Client: The target is a HicA family addiction module toxin from Cyanophyceae: MPKLPRISGSEAVKALGRMGFYLDRQTGSHAVLKKPLVNESEEPCGEVVCVVPLHRELKTGTLAGVLKQAQVNPEEFISNL

The starting antibody Fv, numbered sequentially along each chain, is: VH: EVQLVQSGAEVKKPGASVKVSCKASGYTFTKYDMHWVRQAPGQGLEWIGGIAPKNGSPFYRRKFQGRVTMTADTSTSTVYMELSSLRSEDTAVYYCARELSKDRTFFLYWGQGTLVTVSS VL: DVQVTQSPSSLSASVGDRVTITCRSSQSLLGFDDDSYISWYLHKPGKAPQLLIYENSKRASGVPDRFSGSGSGTDFTLTISSLQPEDFATYYCQQEYLILVTFGQGTKVEIK

Modelled complex:
């Protein structure tokens, strides 16, 4: 696991957006993001959902949890910041 | 000096597609997202979407999802926007615009605009 | 969807007038201050838009002091303290809400 930066919830949402997630809705102080999945035939086969707390600064453990929920490679995420 | 130079005006029939290019210079191409904004005659500015050139990942306004494709060619520092199934209401000047900074989406740098006319 | 509404849609003014344009967003980012930012643009026919104000109140490089921005939450204002001949144009506010960008419908400032 690379060392995760201390970033805002909004910065995390923007980086995930660059990785194919879209904003489904905001519920309270959280953003619900979704990314459609496709199979080998490029057919829809579900979606990944993650929830990003919209804090001014995310603790690294919180960000790590978001990335795990998003099924995102942390090094790839950092390259999208 | 940052420059964004767009391809020339296009005239298309309904149902066709158009592909507009935006060649960037004067900065590290992969460092900043590129966005597309249009203005139809007598209308306001409308954001279409953008692309992160580093990995070629686009993000679109939902209205355009399914009709727009954005790509980036890092070897030529050029982004492309293709809009399909054209209708008359797609007649507009199309601008590429680079975000001011990586963290916030404000547009200091704009292309000169490309007029796309859709008429029967 | 986030909507951004400008008021007024148009106005007529004379050189030297104080002009105020407002921008209202349908949604702010709940739970934290200032993650929704407004920018203001000037747009003349045949030219690319020009950034005037970013991050609610910061003037872009080279923008004269007569332009000022204020506001927070969902209500924002652009003020031109003393209108000059080159200021007759259409003005747009723009909001970034998370990864979405939305422009207001524009305010046309015309010579009286």
């Amino acid at each position: 696991m690379p060392k995760l930066p201390r970033i805002s919830g909004s910065e995390a949402v923007k980086a995930l957006g660059r990785m194919g997630f879209y904003l489904d809705r905001q519920t309270g102080s959280h953003a619900v993001l979704k990314k459609p999945l496709v199979n080998e035939s490029e057919e829809p086969c579900g979606e990944v959902v993650c929830v990003v707390p919209l804090h001014r600064e995310l603790k690294t453990g919180t960000l790590a949890g978001v990335l795990k929920q998003a099924q995102v490679n942390p090094e790839e995420f950092i390259s999208n910041l | 000096e940052v420059q964004l130079v767009q391809s020339g005006a296009e005239v298309k029939k309904p149902g066709a597609s158009v592909k507009v290019s935006c060649k960037a210079s004067g900065y590290t191409f992969t460092k900043y997202d590129m966005h597309w904004v249009r203005q139809a005659p007598g209308q306001g500015l409308e954001w279409i979407g953008g692309i992160a050139p580093k990995n070629g990942s686009p993000f679109y306004r939902r209205k355009f999802q399914g009709r727009v494709t954005m790509t980036a060619d890092t070897s030529t520092s050029t982004v492309y926007m293709e809009l399909s199934s054209l209708r008359s209401e797609d007649t507009a000047v199309y601008y590429c615009a680079r975000e001011l900074s990586k963290d916030r989406t404000f547009f200091l740098y704009w292309g000169q605009g490309t007029l796309v006319t859709v008429s029967s | 969807d986030v909507q951004v509404t400008q008021s007024p849609s148009s106005l007529s003014a004379s050189v030297g007038d104080r002009v105020t344009i407002t921008c209202r967003s349908s949604q702010s980012l709940l739970g934290f201050d200032d993650d929704s930012y407004i920018s203001w643009y000037l747009h003349k026919p045949g030219k690319a838009p020009q950034l005037l104000i970013y991050e609610n109140s910061k003037r872009a490089s080279g923008v004269p002091d007569r332009f000022s921005g204020s506001g927070s939450g969902t209500d924002f204002t652009l003020t031109i303290s003393s209108l000059q001949p080159e200021d007759f144009a259409t003005y747009y506010c723009q909001q970034e809400y998370l990864i979405l960008v939305t422009f207001g419908q524009g305010t046309k400032v015309e010579i009286k």

Consultant: All structures and binding effects here are predictions from modelled interfaces, not measurements.

Client: Would a candidate with VH Ser57→Met and VL Ile99→Leu be preferred over the starting design?

Consultant: Yes, it is predicted to bind better. VH Met57 gives up serine's hydrogen bond to the target's Arg18 backbone but extends its packing from Arg18 to Met19 and Gly20. VL Leu99 stays against target Val13 and Gly17 and trades Lys14 for Tyr22. Target Arg18 also gains bonds to VH Asn55 and Glu99. Broader nonpolar contact may help, though neither replacement can take sole credit. This becomes the working design.

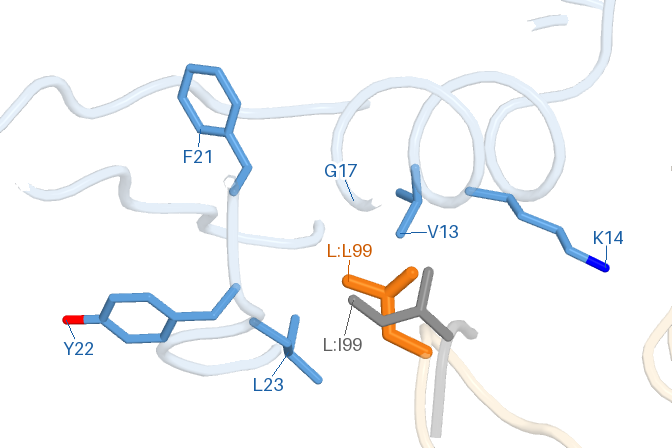
VL Ile99→Leu, old side chain gray and new orange, with target Val13, Lys14, Gly17 and Tyr22 in blue. Only one of the repeated predictions is pictured each time, with dashes for its possible hydrogen bonds; the text follows the consensus of the predictions, so the two can differ.

Client: Is the VL Asp34→Glu candidate a poorer binder than the working design?

Consultant: No, an equivalent one in the predictions. Aspartate's salt bridge to target Arg56 gives way to hydrogen bonds with Ser10 and wider packing, while VL Asp35 takes over the bridge. The exchanges seem to cancel, and the replacement is not kept.

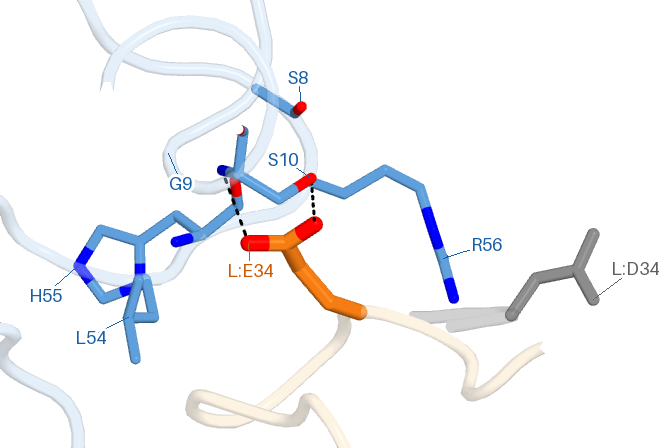
VL Asp34→Glu near target Ser10 and Arg56, with the old binder laid onto the new pose.

Client: Can you tell me whether VH Asp103→Arg makes a weaker binder?

Consultant: Not weaker; it is predicted to be stronger. Aspartate sits close to target Glu11, two negative charges together. Arginine instead rests against that glutamate and forms a salt bridge, so relief of repulsion is a likely explanation. The working design takes it on.

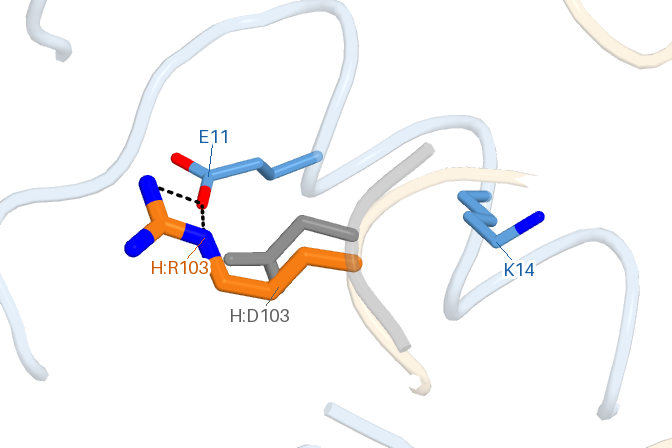
VH Asp103→Arg beside target Glu11 and Lys14.

Client: Do VL Phe32→Met and VL Asp34→Glu impair binding?

Consultant: No, predicted binding is left intact. The phenylalanine ring covers target Gly28, Ser29 and Leu54, whereas methionine only grazes Ser10 and Leu54. Either acid at VL 34 hardly reaches target Arg56 here. The ring's packing appears dispensable, and the working design stays.

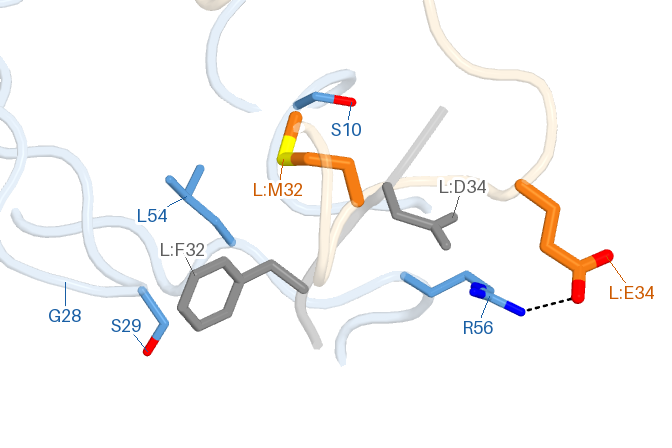
VL Phe32→Met and Asp34→Glu near target Gly28, Ser29, Leu54 and Arg56.

Client: Is binding impaired by VH Asp33→Glu with VL Leu98→Trp?

Consultant: Yes, severely, the predictions say. VH Glu33 keeps the salt bridge to target Arg18 but loses the packing, and VH Glu99 loses its own bridge to that arginine. VL Trp98 adds target Ser10 and Ala31 to leucine's contacts with Val13, Leu23 and Leu54. The longer acid may disturb the charge pairing, or the bulky ring may shift the fit. Both are dropped.

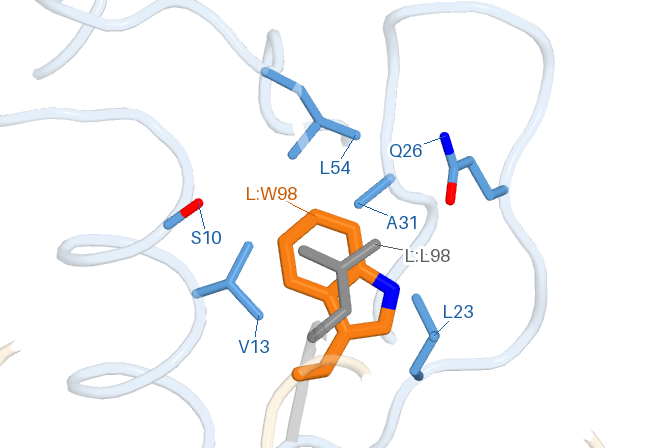
VL Leu98→Trp among target Ser10, Val13, Leu23, Ala31 and Leu54.

Client: Could VH Glu99→Lys with VL Phe32→Ile weaken the interaction?

Consultant: Yes, it is expected to weaken it greatly. VH Glu99 bridges target Lys14 and Arg18; lysine forfeits both bridges and puts a positive charge near Arg18. VH Thr105 also loses its hydrogen bond to target Lys14. VL Ile32 retains only target Leu54, but since methionine is tolerated there, the charge reversal is the likelier cause. Neither is kept.

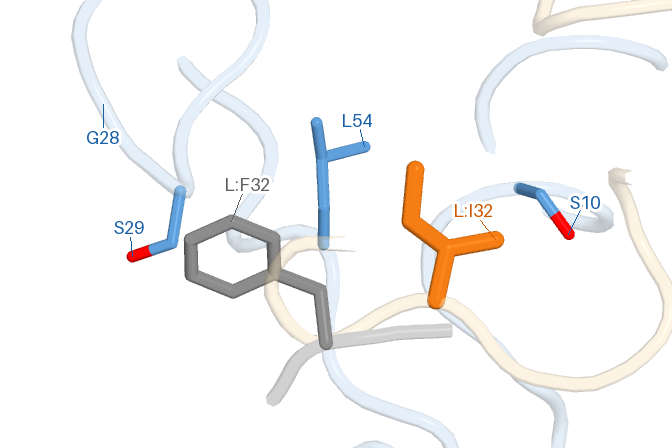
VL Phe32→Ile near target Gly28, Ser29 and Leu54.

Client: Would VH Lys54→Arg with VH Lys102→Arg be preferred over the working design?

Consultant: Yes, the modelled binding is better. VH 54 hydrogen-bonds to target Ser79 either way. VH Arg102 keeps lysine's contacts with target Arg18 and Leu81 and adds hydrogen bonds to the backbone of Ser79 and Leu81. Its guanidinium group offers several donors, which plausibly suits the oxygens at the target's C-terminal end despite the positive Arg18 nearby. Both replacements carry forward.

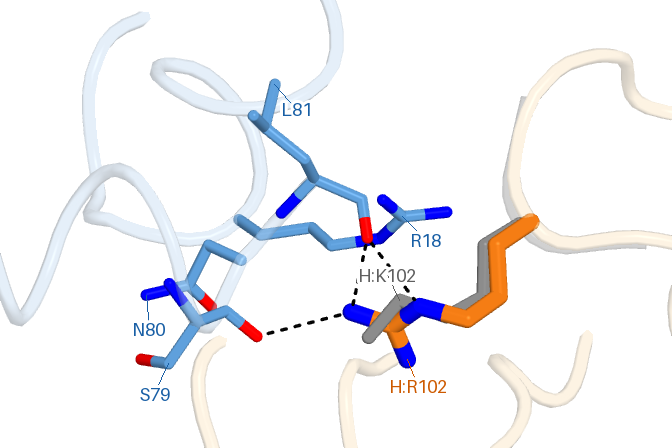
VH Lys102→Arg with target Arg18, Ser79, Asn80 and Leu81.

Client: Is a candidate with VH Arg54→Ala and VH Asn55→Glu a poorer binder?

Consultant: Yes, it is predicted to be poorer. Alanine loses the hydrogen bond to target Ser79. Glutamate loses asparagine's bond to the target's Arg18 backbone and approaches its negative Glu76. Lost bonds and repulsion could both contribute, and the pair is set aside.

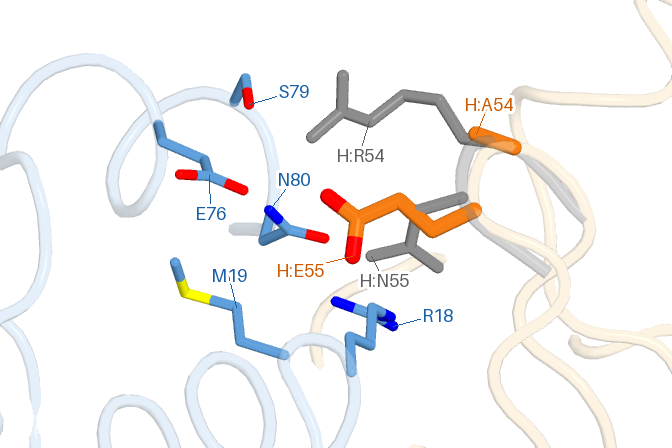
VH Arg54→Ala and Asn55→Glu near target Arg18, Glu76 and Ser79.

Client: I wonder whether VH Met57→Asn with VH Glu99→Gly makes binding weaker.

Consultant: Yes, weaker as modelled. Asparagine hydrogen-bonds to the target's Arg18 backbone but gives up Met19, while glycine has no side chain to pair with target Lys14 and Arg18. A few new contacts elsewhere apparently cannot make up for this. The working design is unchanged.

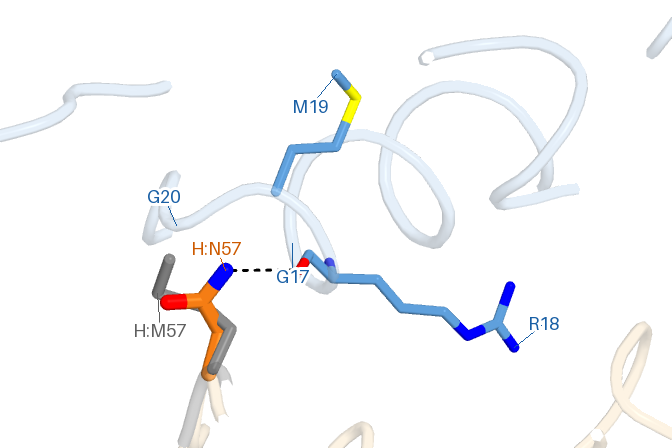
VH Met57→Asn beside target Arg18, Met19 and Gly20.

Client: Do VL Leu30→Val and VL Asp33→Asn impair binding?

Consultant: No, it is computed to stay intact. Leucine only brushes target Ser29, and valine makes no lasting contact; VL 33 swaps a faint touch on target Arg56 for one on Leu54. These peripheral positions seem to have little to lose. Neither replacement is adopted.

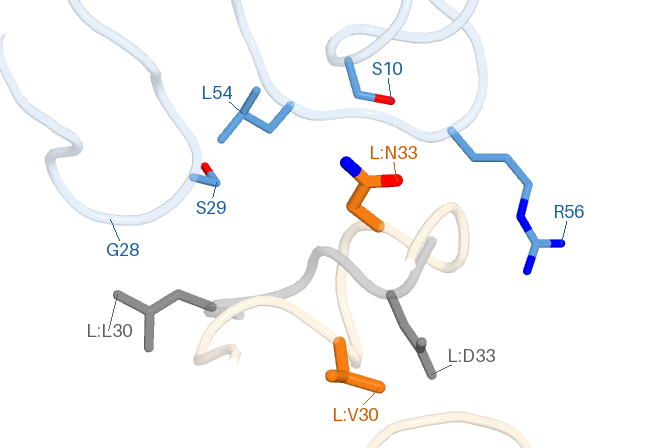
VL Leu30→Val and Asp33→Asn near target Ser29, Leu54 and Arg56.

Client: Is binding impaired by VL Phe32→Ser with VL Asp33→Asn?

Consultant: No, it is preserved in the predictions. Serine replaces the ring's packing against target Leu54 with a hydrogen bond to that residue's backbone, and VL Asn33 loses aspartate's marginal contact. This again suggests that VL 32 need not be aromatic. The working design stands.

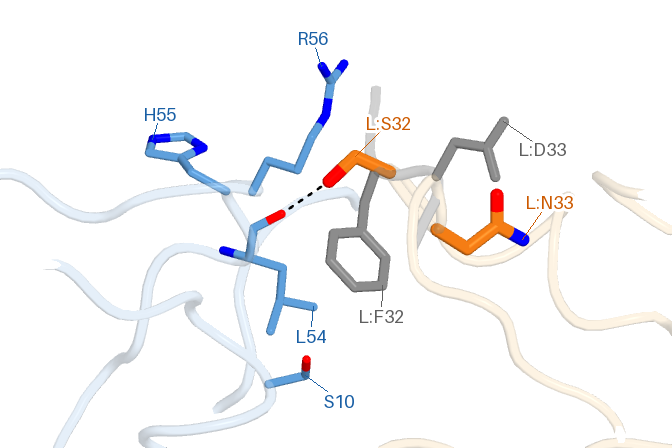
VL Phe32→Ser and Asp33→Asn near target Leu54, His55 and Arg56.

Client: Could VH Phe59→Ala with VH Arg103→Ser weaken the interaction?

Consultant: Unlikely; it is expected to stay similar. The phenylalanine only skims target Gly17, so alanine sacrifices little. Serine gives up the salt bridge to target Glu11 without evident cost, suggesting that removing aspartate from VH 103 matters more than adding a positive charge. The pair is not taken up.

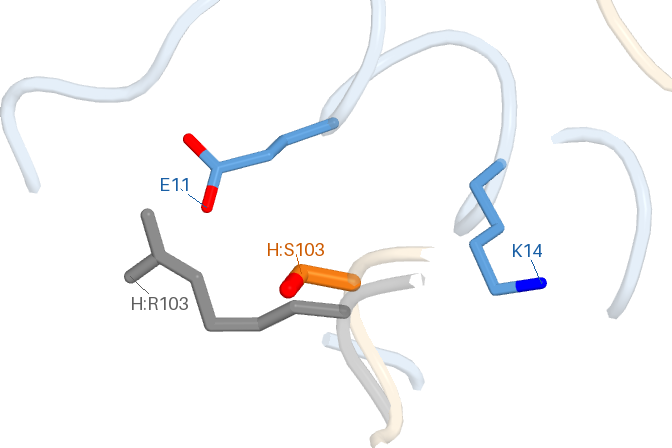
VH Arg103→Ser beside target Glu11 and Lys14.

Client: Would VH Asn55→Pro with VL Tyr97→Asp be preferred for engaging the target?

Consultant: No, the working design is predicted to bind far better, and it stays. Proline touches target Arg18 but cannot donate asparagine's hydrogen bond, and the short aspartate loses tyrosine's bond to target Gln26. VH Arg54 and Met57 also lose hold of target Ser79 and Met19, respectively, so proline may be distorting CDR-H2. Either replacement could account for much of the loss.

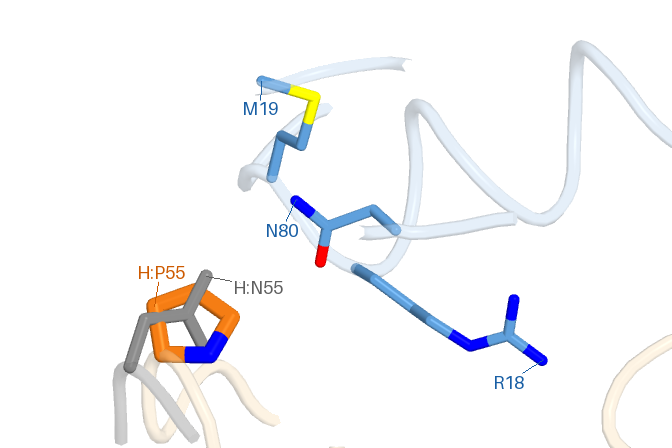
VH Asn55→Pro near target Arg18, Met19 and Asn80.

Client: Is the candidate with VH Ala52→Leu and VL Asp33→Asn a poorer binder?

Consultant: Yes, poorer by prediction. Leucine lies against target Arg18 as alanine does, but VH Met57 and Arg102 stop packing there. VL Asn33 gains contact with target Arg56 and is tolerated in earlier candidates, so crowding by leucine is the more plausible cause. Both are discarded.

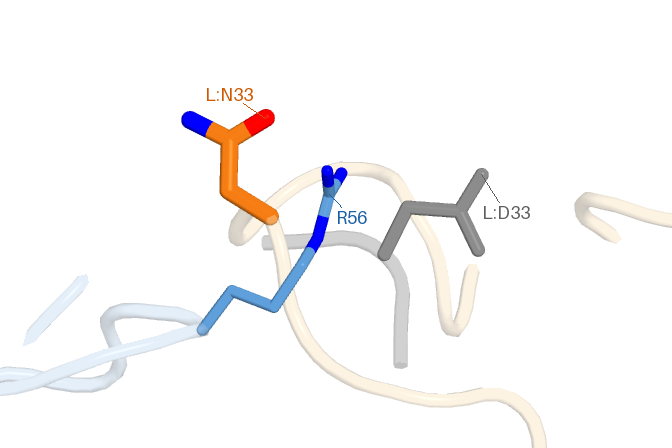
VL Asp33→Asn beside target Arg56.

Client: Can you tell me if VH Phe106→Arg with VL Glu96→Asp makes a weaker binder?

Consultant: Not weaker; stronger, in fact, as computed. Neither residue at VH 106 makes lasting target contact, and the shorter VL Asp96 loses glutamate's salt bridge to target Lys14. That lysine gains hydrogen bonds with the backbones of VH Arg102 and Arg104, while VH Arg103 loses its bridge to target Glu11. CDR-H3 may settle differently, but the contacts do not clearly explain the gain. Both replacements join the working design.

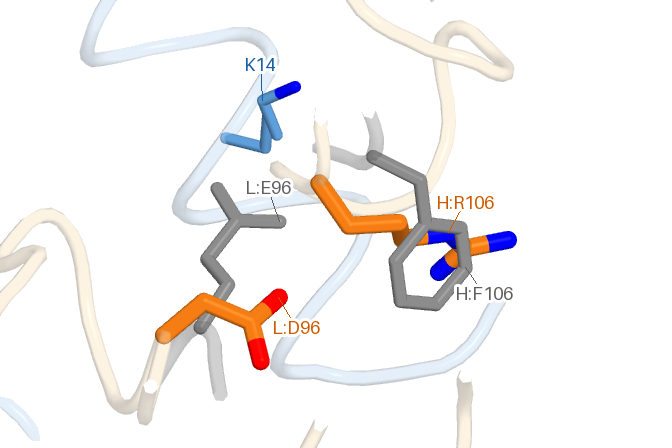
VH Phe106→Arg and VL Glu96→Asp with target Lys14.

Client: Do VH Asn55→Asp and VH Thr105→Glu impair binding?

Consultant: Yes, predicted binding is badly impaired. Aspartate loses the bond to the target's Arg18 backbone and sits near its Glu76, echoing glutamate at VH 55. VH Glu105 turns threonine's hydrogen bond with target Lys14 into a salt bridge, but the backbones of VH Arg102 and Arg104 release that lysine. The new bridge seems a poor trade for these losses, and neither is kept.

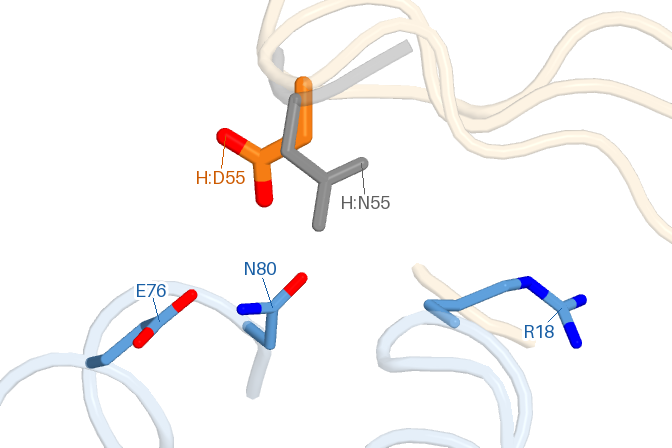
VH Asn55→Asp near target Arg18, Glu76 and Asn80.

Client: Is binding impaired by VH Arg54→Tyr with VH Arg102→Met?

Consultant: Yes, impaired in the model. VH Arg54 now forms a salt bridge with target Glu76 and a hydrogen bond with Asn80; tyrosine engages Ser79 instead. Methionine keeps the packing against target Arg18 and Leu81 and removes a like-charge pairing, but loses the hydrogen bonds to the Asn80 and Leu81 backbone. Those polar contacts appear worth more, and both arginines stay.

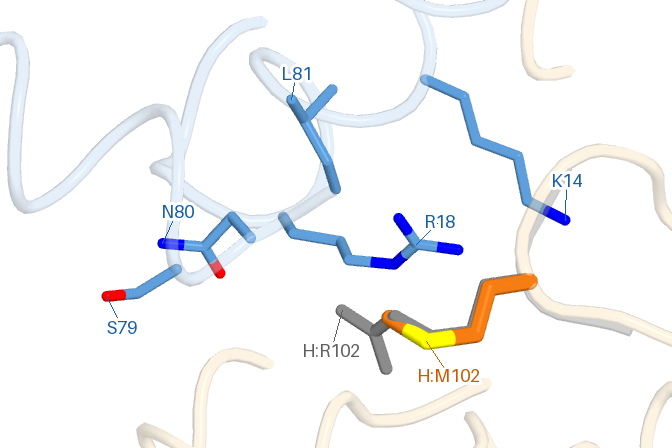
VH Arg102→Met with target Lys14, Arg18, Asn80 and Leu81.

Client: Which design is best overall?

Consultant: The one carrying VH Lys54→Arg, Ser57→Met, Lys102→Arg, Asp103→Arg and Phe106→Arg, with VL Glu96→Asp and Ile99→Leu. It is predicted to bind far better than the start, through a confidently modelled interface: VH: EVQLVQSGAEVKKPGASVKVSCKASGYTFTKYDMHWVRQAPGQGLEWIGGIAPRNGMPFYRRKFQGRVTMTADTSTSTVYMELSSLRSEDTAVYYCARELSRRRTRFLYWGQGTLVTVSS VL: DVQVTQSPSSLSASVGDRVTITCRSSQSLLGFDDDSYISWYLHKPGKAPQLLIYENSKRASGVPDRFSGSGSGTDFTLTISSLQPEDFATYYCQQDYLLLVTFGQGTKVEIK

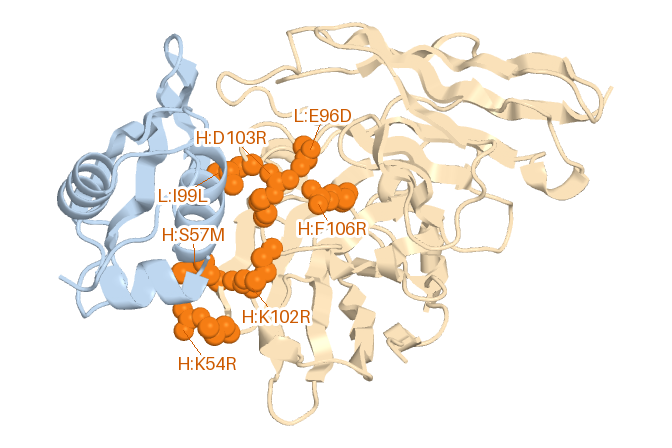
The final complex, target pale blue and binder pale orange, with side chains that differ from the start as orange spheres.

Client: What does this target want from a binder?

Consultant: The predictions favor a close fit around its Lys14 and Arg18: acids at VH Asp33 and Glu99, a small VH Ala52, and neutral hydrogen bonding from VH Asn55, Thr105 and the CDR-H3 backbone. They favor arginines at VH 54 and 102 facing target Glu76, Asn80 and Leu81. Nonpolar VH Met57 covers target Arg18 to Gly20, VL Leu98 and Leu99 cover the patch around target Val13, and VL Tyr97 reaches target Gln26. The positions tried in CDR-L1 look tolerant.

Most replacements come in pairs, so individual effects remain inferences. With that caveat, the predictions favor keeping acids away from VH 55 and 103, keeping proline out of VH 55, avoiding extra bulk at VH 33, VH 52 and VL 98, and neither removing nor reversing the negative charge at VH 99.